Scientist: The target is a CopG domain DNA-binding protein from Vulcanisaeta, possibly just one domain of it: MSSSSSGSEESGEKKTVTIRGLNTDIYDRVSRLARETGTTIGEIVNEALRRYITTLENISKAIDNMIRAGDVVVISGVSSLTVTRADLETLDKPVVFKDMDELIFADDVNNDIIKSKVARIVNVNTVYVPKSVSTLLIASKSELVKKIVPR

The starting design is a 68-residue minibinder: SWLRRRRRRAERRIESLSPEAQEAFEDRALEAILSGRQALSQFIARMFELADNPEKAREFEREVRRRQ

Predicted complex (target, then binder):
């Protein structure tokens, strides 16, 4: 079977050295889609990126609306910020963290306070997440975040 | 919008990279797309970083060259 566990084009061996870091099954599916639609892998990539940029614009508009309505507090303009549970509890409204190099949630922060007090994390290079907080929860609130680092 | 303009600047920066670096960049984009929305968000942030910081683009070129 041509697509068996040895589906490498070079000798039927599995391509464990692909530069894309993907298993060959997934890469083959995208390549097949490109052939079937008369497009290239590059075109599929460009369309996916374009659709994501449109989504970011919609999120940006939603944030602007919340700011105008007075529904959130925006924290920005600092390169590094450490946020404690007390910091979040003291604020009357959920927070948008934006335009930072580092955002560090302290060890006393948990999932519940993240859910209630963190509205969005936008354009932050690195977010450090304590063990008490789910990285998926942080990711669900994050846009344009380069790294989410558990600690 | 400014995000579309920022994307276009990033495309021009990527097009100015060596062919090998363009291929590496596209491969990382494909991996991010197939890995999910979080990975794609992180990749776009990195793309903008390369576009905005010529030194980061040069570092990327050096990294690609070392791996060859």
């Amino acid at each position: 079977m041509s697509s068996s566990s040895s589906g490498s084009e070079e000798s039927g061996e599995k391509k464990t050295v692909t530069i894309r870091g993907l298993n060959t099954d997934i890469y083959d599916r995208v390549s097949r889609l490109a052939r079937e639609t008369g497009t290239t892998i590059g075109e599929i990539v460009n369309e996916a990126l374009r659709r994501y940029i449109t989504t970011l614009e919609n999120i940006s508009k939603a944030i602007d609306n919340m700011i105008r309505a007075g529904d959130v507090v925006v924290i920005s303009g600092v390169s590094s910020l450490t946020v404690t549970r007390a910091d979040l509890e003291t604020l009357d409204k959920p927070v948008v963290f934006k335009d930072m190099d580092e955002l560090i949630f302290a060890d006393d922060v948990n999932n519940d306070i993240i859910k209630s007090k963190v509205a969005r994390i936008v354009n932050v290079n690195t977010v450090y997440v304590p063990k008490s907080v789910s990285t998926l929860l942080i990711a669900s609130k994050s846009e344009l975040v380069k790294k989410i680092v558990p600690r | 919008s400014w995000l579309r303009r920022r994307r276009r600047r990033a495309e021009r920066r990527i097009e100015s990279l060596s062919p090998e670096a363009q291929e590496a960049f596209e491969d990382r984009a494909l991996e991010a797309i197939l890995s999910g929305r979080q990975a794609l968000s992180q990749f776009i942030a990195r793309m903008f970083e390369l576009a905005d910081n010529p030194e980061k683009a040069r570092e990327f070129e050096r990294e690609v060259r070392r791996r060859q």

What is the site like?

Colleague: A target helix presents Val45, Leu49, Tyr52 and Ile53, alongside charged Arg50 and Glu57. A nearby loop carries Glu143, Leu144 and Lys146. All structures and outcomes here are computed predictions, not experimental measurements. The starting design has no reliable placement on the target.

Scientist: Then binder Ala45, in helix 3, has no known partner. What does Ala45Ser do?

Colleague: This candidate is expected to be a weaker binder. It too lacks a dependable pose, so contacts cannot explain why.

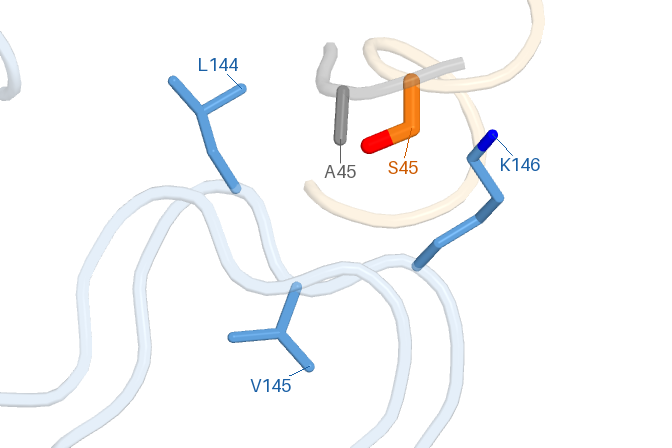
Ala45Ser near target Leu144, Val145 and Lys146, with the old side chain gray, the new one orange and target residues blue. Here and below, any dashes link polar atoms that lie close in one sampled model; only those that persist from model to model count as bonds in the text.

Scientist: And Leu30Arg in helix 2, where the leucine's contacts are also unknown?

Colleague: The predicted effect is negative, and the placement stays uncertain. Putting charge at a hydrophobic position may be costly.

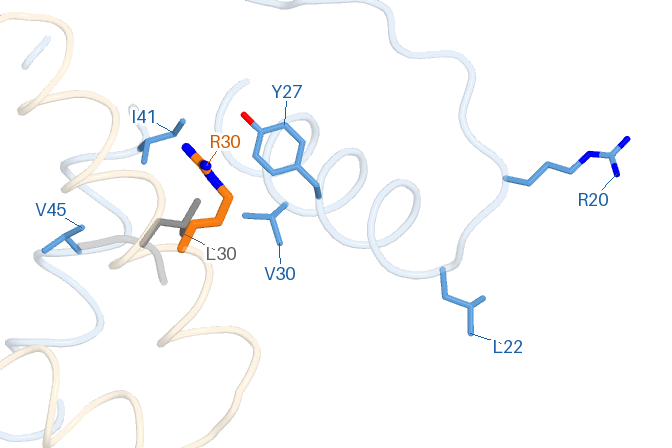
Leu30Arg with target Arg20, Tyr27, Ile41 and Val45.

Scientist: Arg4Glu reverses a helix 1 charge with no established partner. What happens?

Colleague: The modelled interaction is about the same, so the start remains the incumbent. Glu4 lies near target Glu57, a like charge that presumably offers no attraction.

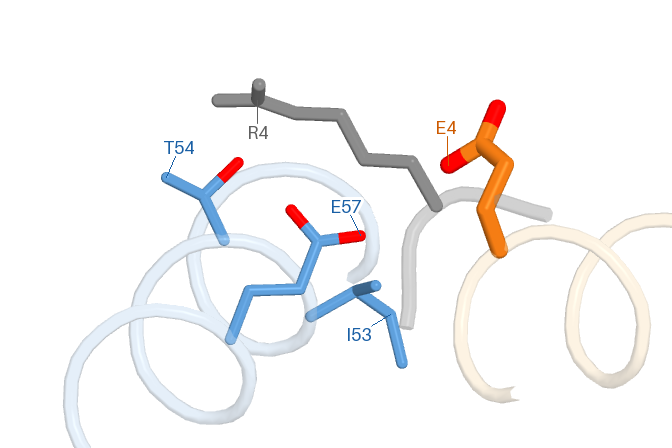
Arg4Glu with target Ile53, Thr54 and Glu57.

Scientist: What about Arg46Tyr, at another unplaced arginine, in helix 3?

Colleague: The predicted effect is neutral. No trustworthy pose emerges, and the swap is dropped.

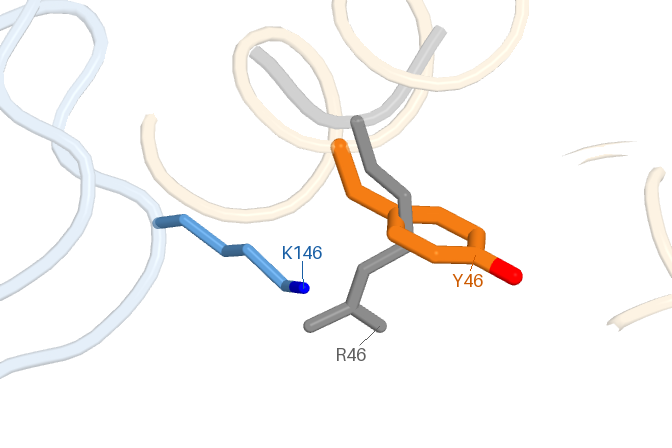
Arg46Tyr beside target Lys146.

Scientist: Ile44, also in helix 3, has no defined contacts either. How does Ile44Thr fare?

Colleague: The modelled interaction gets stronger, making this the incumbent. The binder now has a clear placement, with Thr44 against target Tyr52 and Leu144. The smaller branched side chain may let the helix settle there.

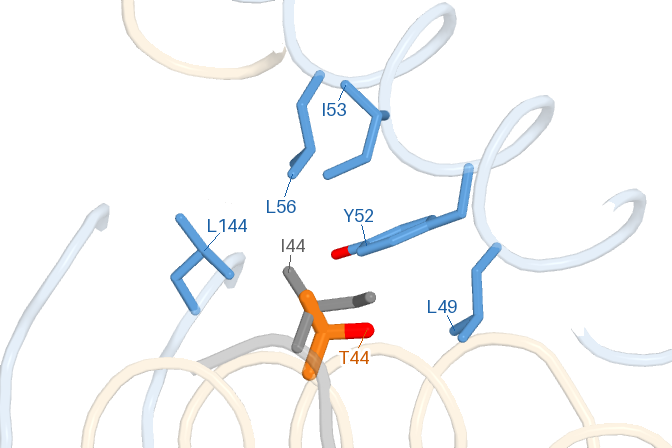
Ile44Thr with target Leu49, Tyr52 and Leu144.

Scientist: Binder Glu49, in helix 3, forms a salt bridge with target Lys146. What of Glu49Tyr?

Colleague: It is expected to be a much weaker binder, and the pose becomes unreliable. Tyrosine cannot supply the negative charge, which suggests that the pairing matters. Glu49 stays.

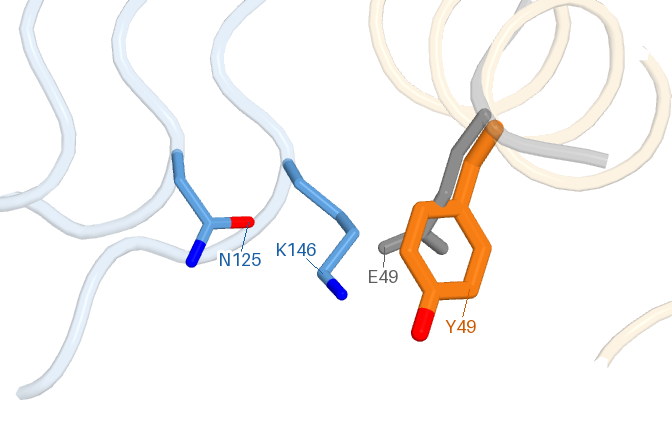
Glu49Tyr overlaid on the earlier design's pose, with target Asn125 and Lys146.

Scientist: Ile14Val trims a helix 1 residue with no consistent target contact. Does it register?

Colleague: The predicted effect is positive, and the swap is kept. Val14 makes no lasting contact either, but binder Glu23 and Glu26 gain salt bridges to target Arg20. The benefit is probably indirect, perhaps through shifted helix packing.

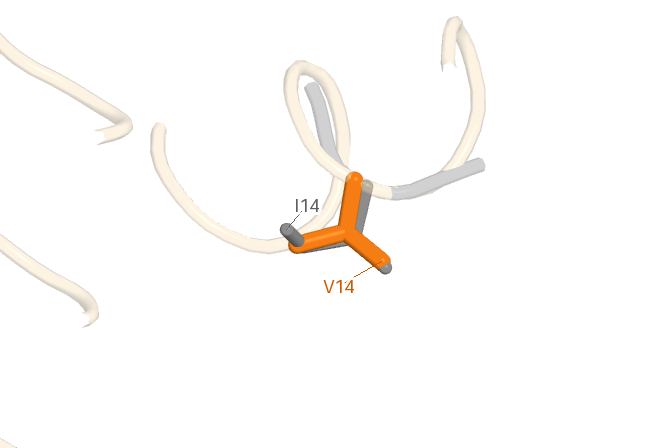
Ile14Val, with no target residue close enough to draw.

Scientist: Asp27 in helix 2 pairs with target Arg20 and touches Leu22. And Asp27Met?

Colleague: The modelled interaction holds level, so Asp27 remains. Methionine meets target Ile19 and Tyr27 instead. Binder Glu23 also loses its bridge to Arg20, while binder Arg7 gains packing against target Arg50. New packing may roughly offset the lost charge pairs.

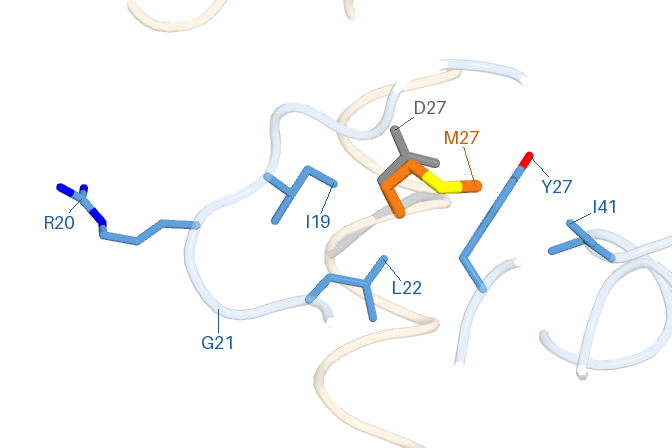
Asp27Met with target Ile19, Arg20, Leu22 and Tyr27.

Scientist: In helix 1, Arg7 touches target Ile53 and sits near Arg50, while binder Ser16 has no regular partner. What does Arg7Leu/Ser16Gln give?

Colleague: This candidate is expected to be a stronger binder and becomes the incumbent. Leu7 rests against both Arg50 and Ile53, Gln16 stays unengaged, and some contacts with target Arg20 disappear. Relief of charge repulsion is a plausible reason, though neither swap is tested alone.

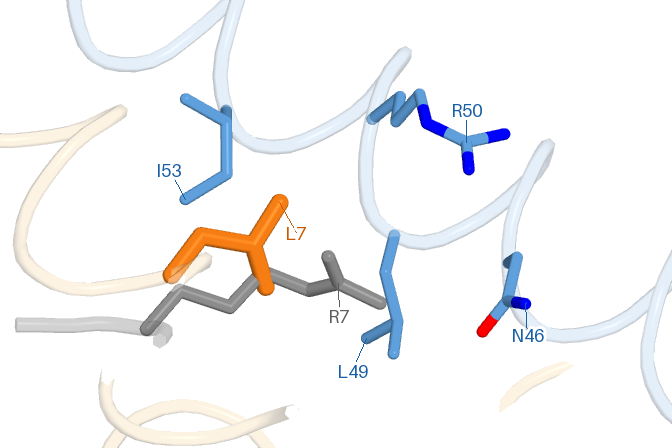
Arg7Leu with target Leu49, Arg50 and Ile53.

Scientist: Leu40, in helix 3, leans on target Tyr52. How about Leu40Phe?

Colleague: The modelled interaction strengthens, and Phe40 is carried forward. It reaches target Ala48 and Leu49 as well as Tyr52, although binder Phe43 loses touch with Leu49. The broader ring probably covers this hydrophobic patch better.

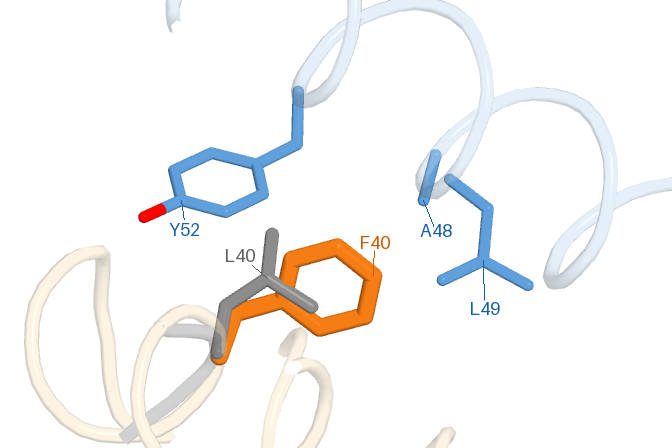
Leu40Phe with target Ala48, Leu49 and Tyr52.

Scientist: Ala29 in helix 2 contacts target Val45, and Gln38 in helix 3 contacts target Ala139. What follows from Ala29Leu/Gln38Trp?

Colleague: The predicted effect is strongly negative, so the incumbent stands. No convincing pose remains. Both swaps add bulk where there may be little room, and either could be responsible.

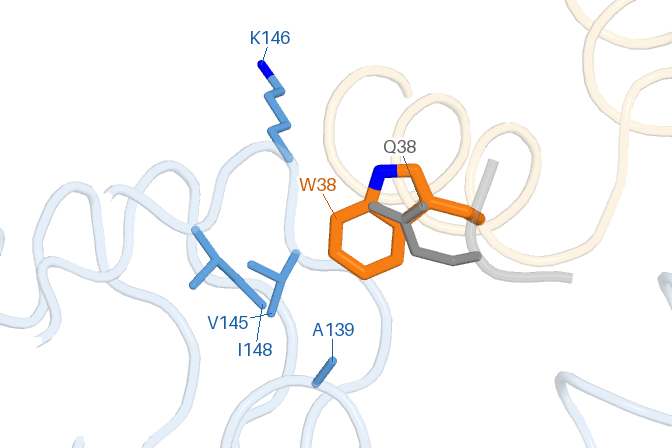
Gln38Trp with target Ala139, Val145, Lys146 and Ile148.

Scientist: In helix 3, Met47 lies against target Leu49, and Ala51 has no persistent contact. And Met47Thr/Ala51Gly?

Colleague: The pair is expected to make a stronger binder, and both are kept. Thr47 only grazes Leu49, and Gly51 gains no partner. Binder Phe43 regains Leu49, Glu26 meets target Ile41, and Arg6 hydrogen-bonds to target Asn123, while binder Leu30 and Ile33 leave target Val45. The interface may be resettling, but the credit cannot be divided.

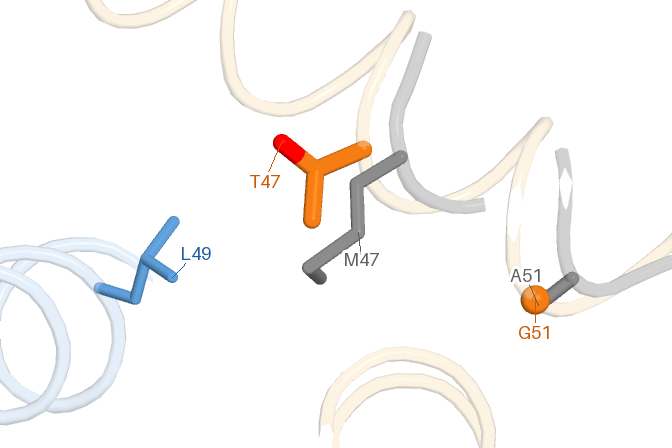
Met47Thr/Ala51Gly with target Leu49.

Scientist: Phe40Tyr adds a hydroxyl to the ring touching target Ala48, Leu49 and Tyr52. What is the result?

Colleague: The modelled interaction gets much weaker, so Phe40 stays. Tyrosine keeps those contacts and hydrogen-bonds to the Leu49 backbone, while binder Arg6 loses its bond to target Asn123. Burying the hydroxyl may cost more than the new bond repays.

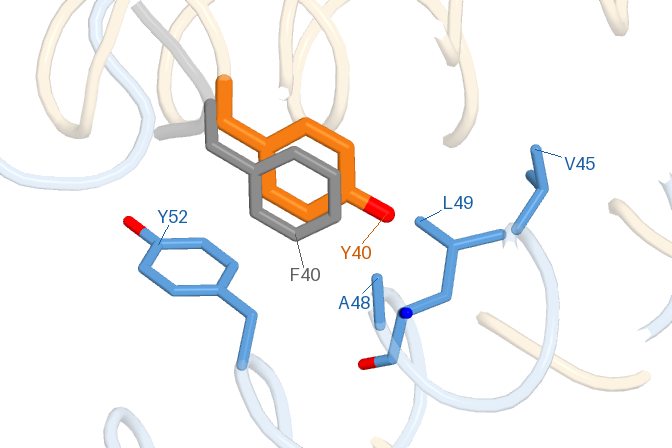
Phe40Tyr with target Val45, Ala48, Leu49 and Tyr52.

Scientist: Ser41 in helix 3 hydrogen-bonds to target Tyr52 and the Leu144 backbone, and binder Thr47 brushes target Leu49. What about Ser41Lys/Thr47Tyr?

Colleague: That candidate is expected to be a far weaker binder and is dropped. Lys41 forms a salt bridge with target Glu143 and bonds to the backbones of Ala139 and Ser142, while Tyr47 presses on Leu49. But the serine's bonds vanish, binder Leu7 leaves target Ile53, and binder Glu26 leaves target Ile41. One or both larger residues may push the binder out of position.

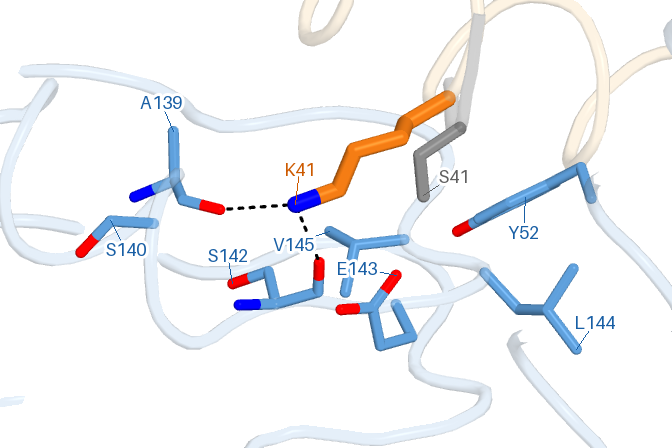
Ser41Lys with target Tyr52, Ala139, Ser142, Glu143 and Leu144.

Scientist: Arg6, in helix 1, has that hydrogen bond to target Asn123. What does Arg6Ser change?

Colleague: The predicted effect is negligible, and the incumbent keeps Arg6. Serine finds no stable partner, so the bond probably contributes little.

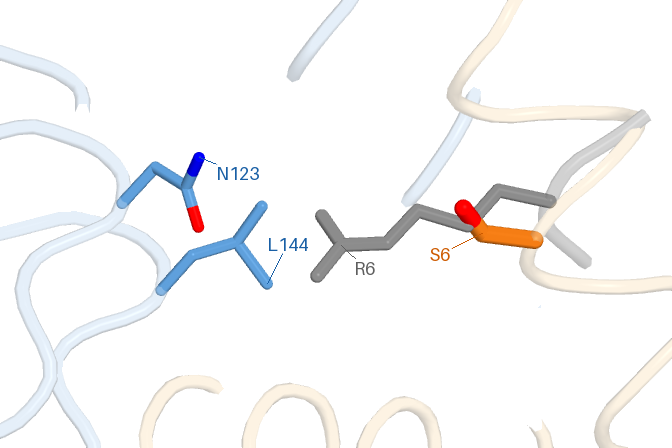
Arg6Ser with target Asn123 and Leu144.

Scientist: In helix 3, Arg37 pairs with target Glu143 near the like-charged Arg120, and Phe48 sits against target Ile53 and Leu144. How does Arg37Leu/Phe48Leu do?

Colleague: The modelled interaction weakens sharply, and neither swap is kept. The binder's placement becomes uncertain. Losing the salt bridge, the aromatic packing or both could explain it.

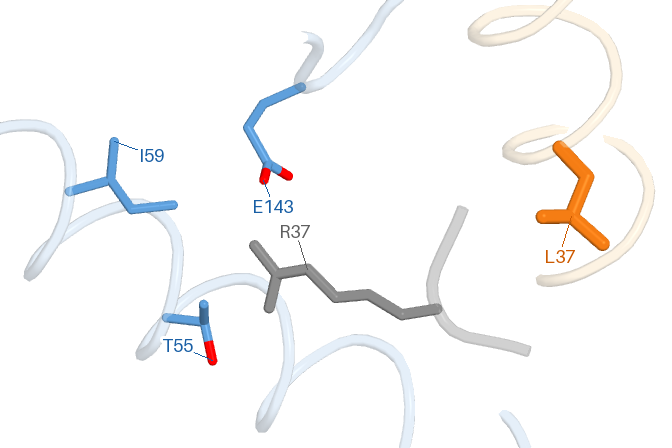
Arg37Leu overlaid on the earlier design's pose, with target Thr55, Ile59 and Glu143.

Scientist: Leu34, in helix 2, touches target Ile26. And Leu34Ala?

Colleague: It is expected to bind about equally well, so Leu34 stays. Alanine still reaches Ile26, though binder Leu30 loses target Ile41. A large side chain seems unnecessary here.

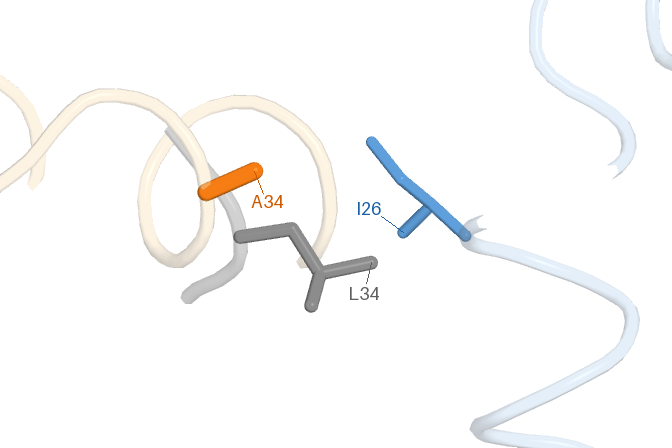
Leu34Ala beside target Ile26.

Scientist: Which design comes out best overall?

Colleague: The one carrying Arg7Leu/Ile14Val/Ser16Gln/Leu40Phe/Ile44Thr/Met47Thr/Ala51Gly. Its interface is confidently predicted, and it is expected to be a much stronger binder than the start: SWLRRRLRRAERRVEQLSPEAQEAFEDRALEAILSGRQAFSQFTARTFELGDNPEKAREFEREVRRRQ

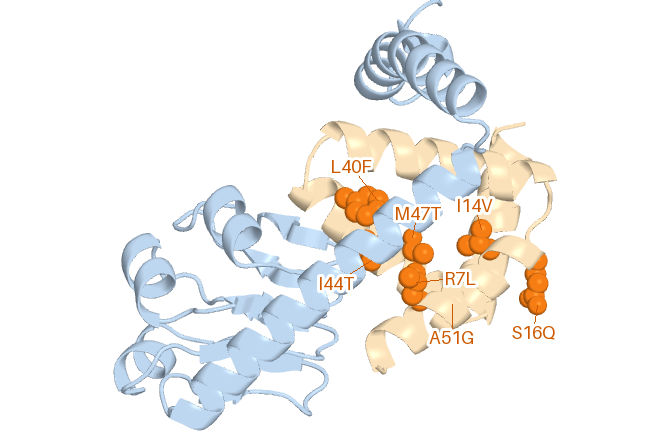
The whole final complex, with the target pale blue, the binder pale orange and side chains that differ from the start as orange spheres.

Scientist: So what does this target want from a binder?

Colleague: The predictions favor a binder whose helix 3 fits closely over target Leu49, Tyr52, Ile53 and Leu144. Single swaps support phenylalanine over leucine or tyrosine at binder position 40, threonine over isoleucine at 44, alanine over serine at 45, and glutamate at 49, facing target Lys146. Paired swaps suggest, less firmly, keeping a small hydrogen-bonding Ser41, an aromatic Phe48 and a positive Arg37 opposite target Glu143.

In helix 1, they favor a design with nonpolar Leu7 beside target Arg50. In the final model, binder Glu11 pairs with that arginine and binder Arg4 with target Glu57. Helix 2 adds hydrophobic packing, including Leu30 against target Tyr27 and Ile41. Residues without target contacts, such as binder Val14, can matter too.

The predictions argue against arginine at binder position 30, a ring hydroxyl at 40, and added bulk at the pairs 29 and 38 or 41 and 47. Extra hydrogen bonds or salt bridges do not by themselves mean stronger predicted binding, and fit appears to count for more.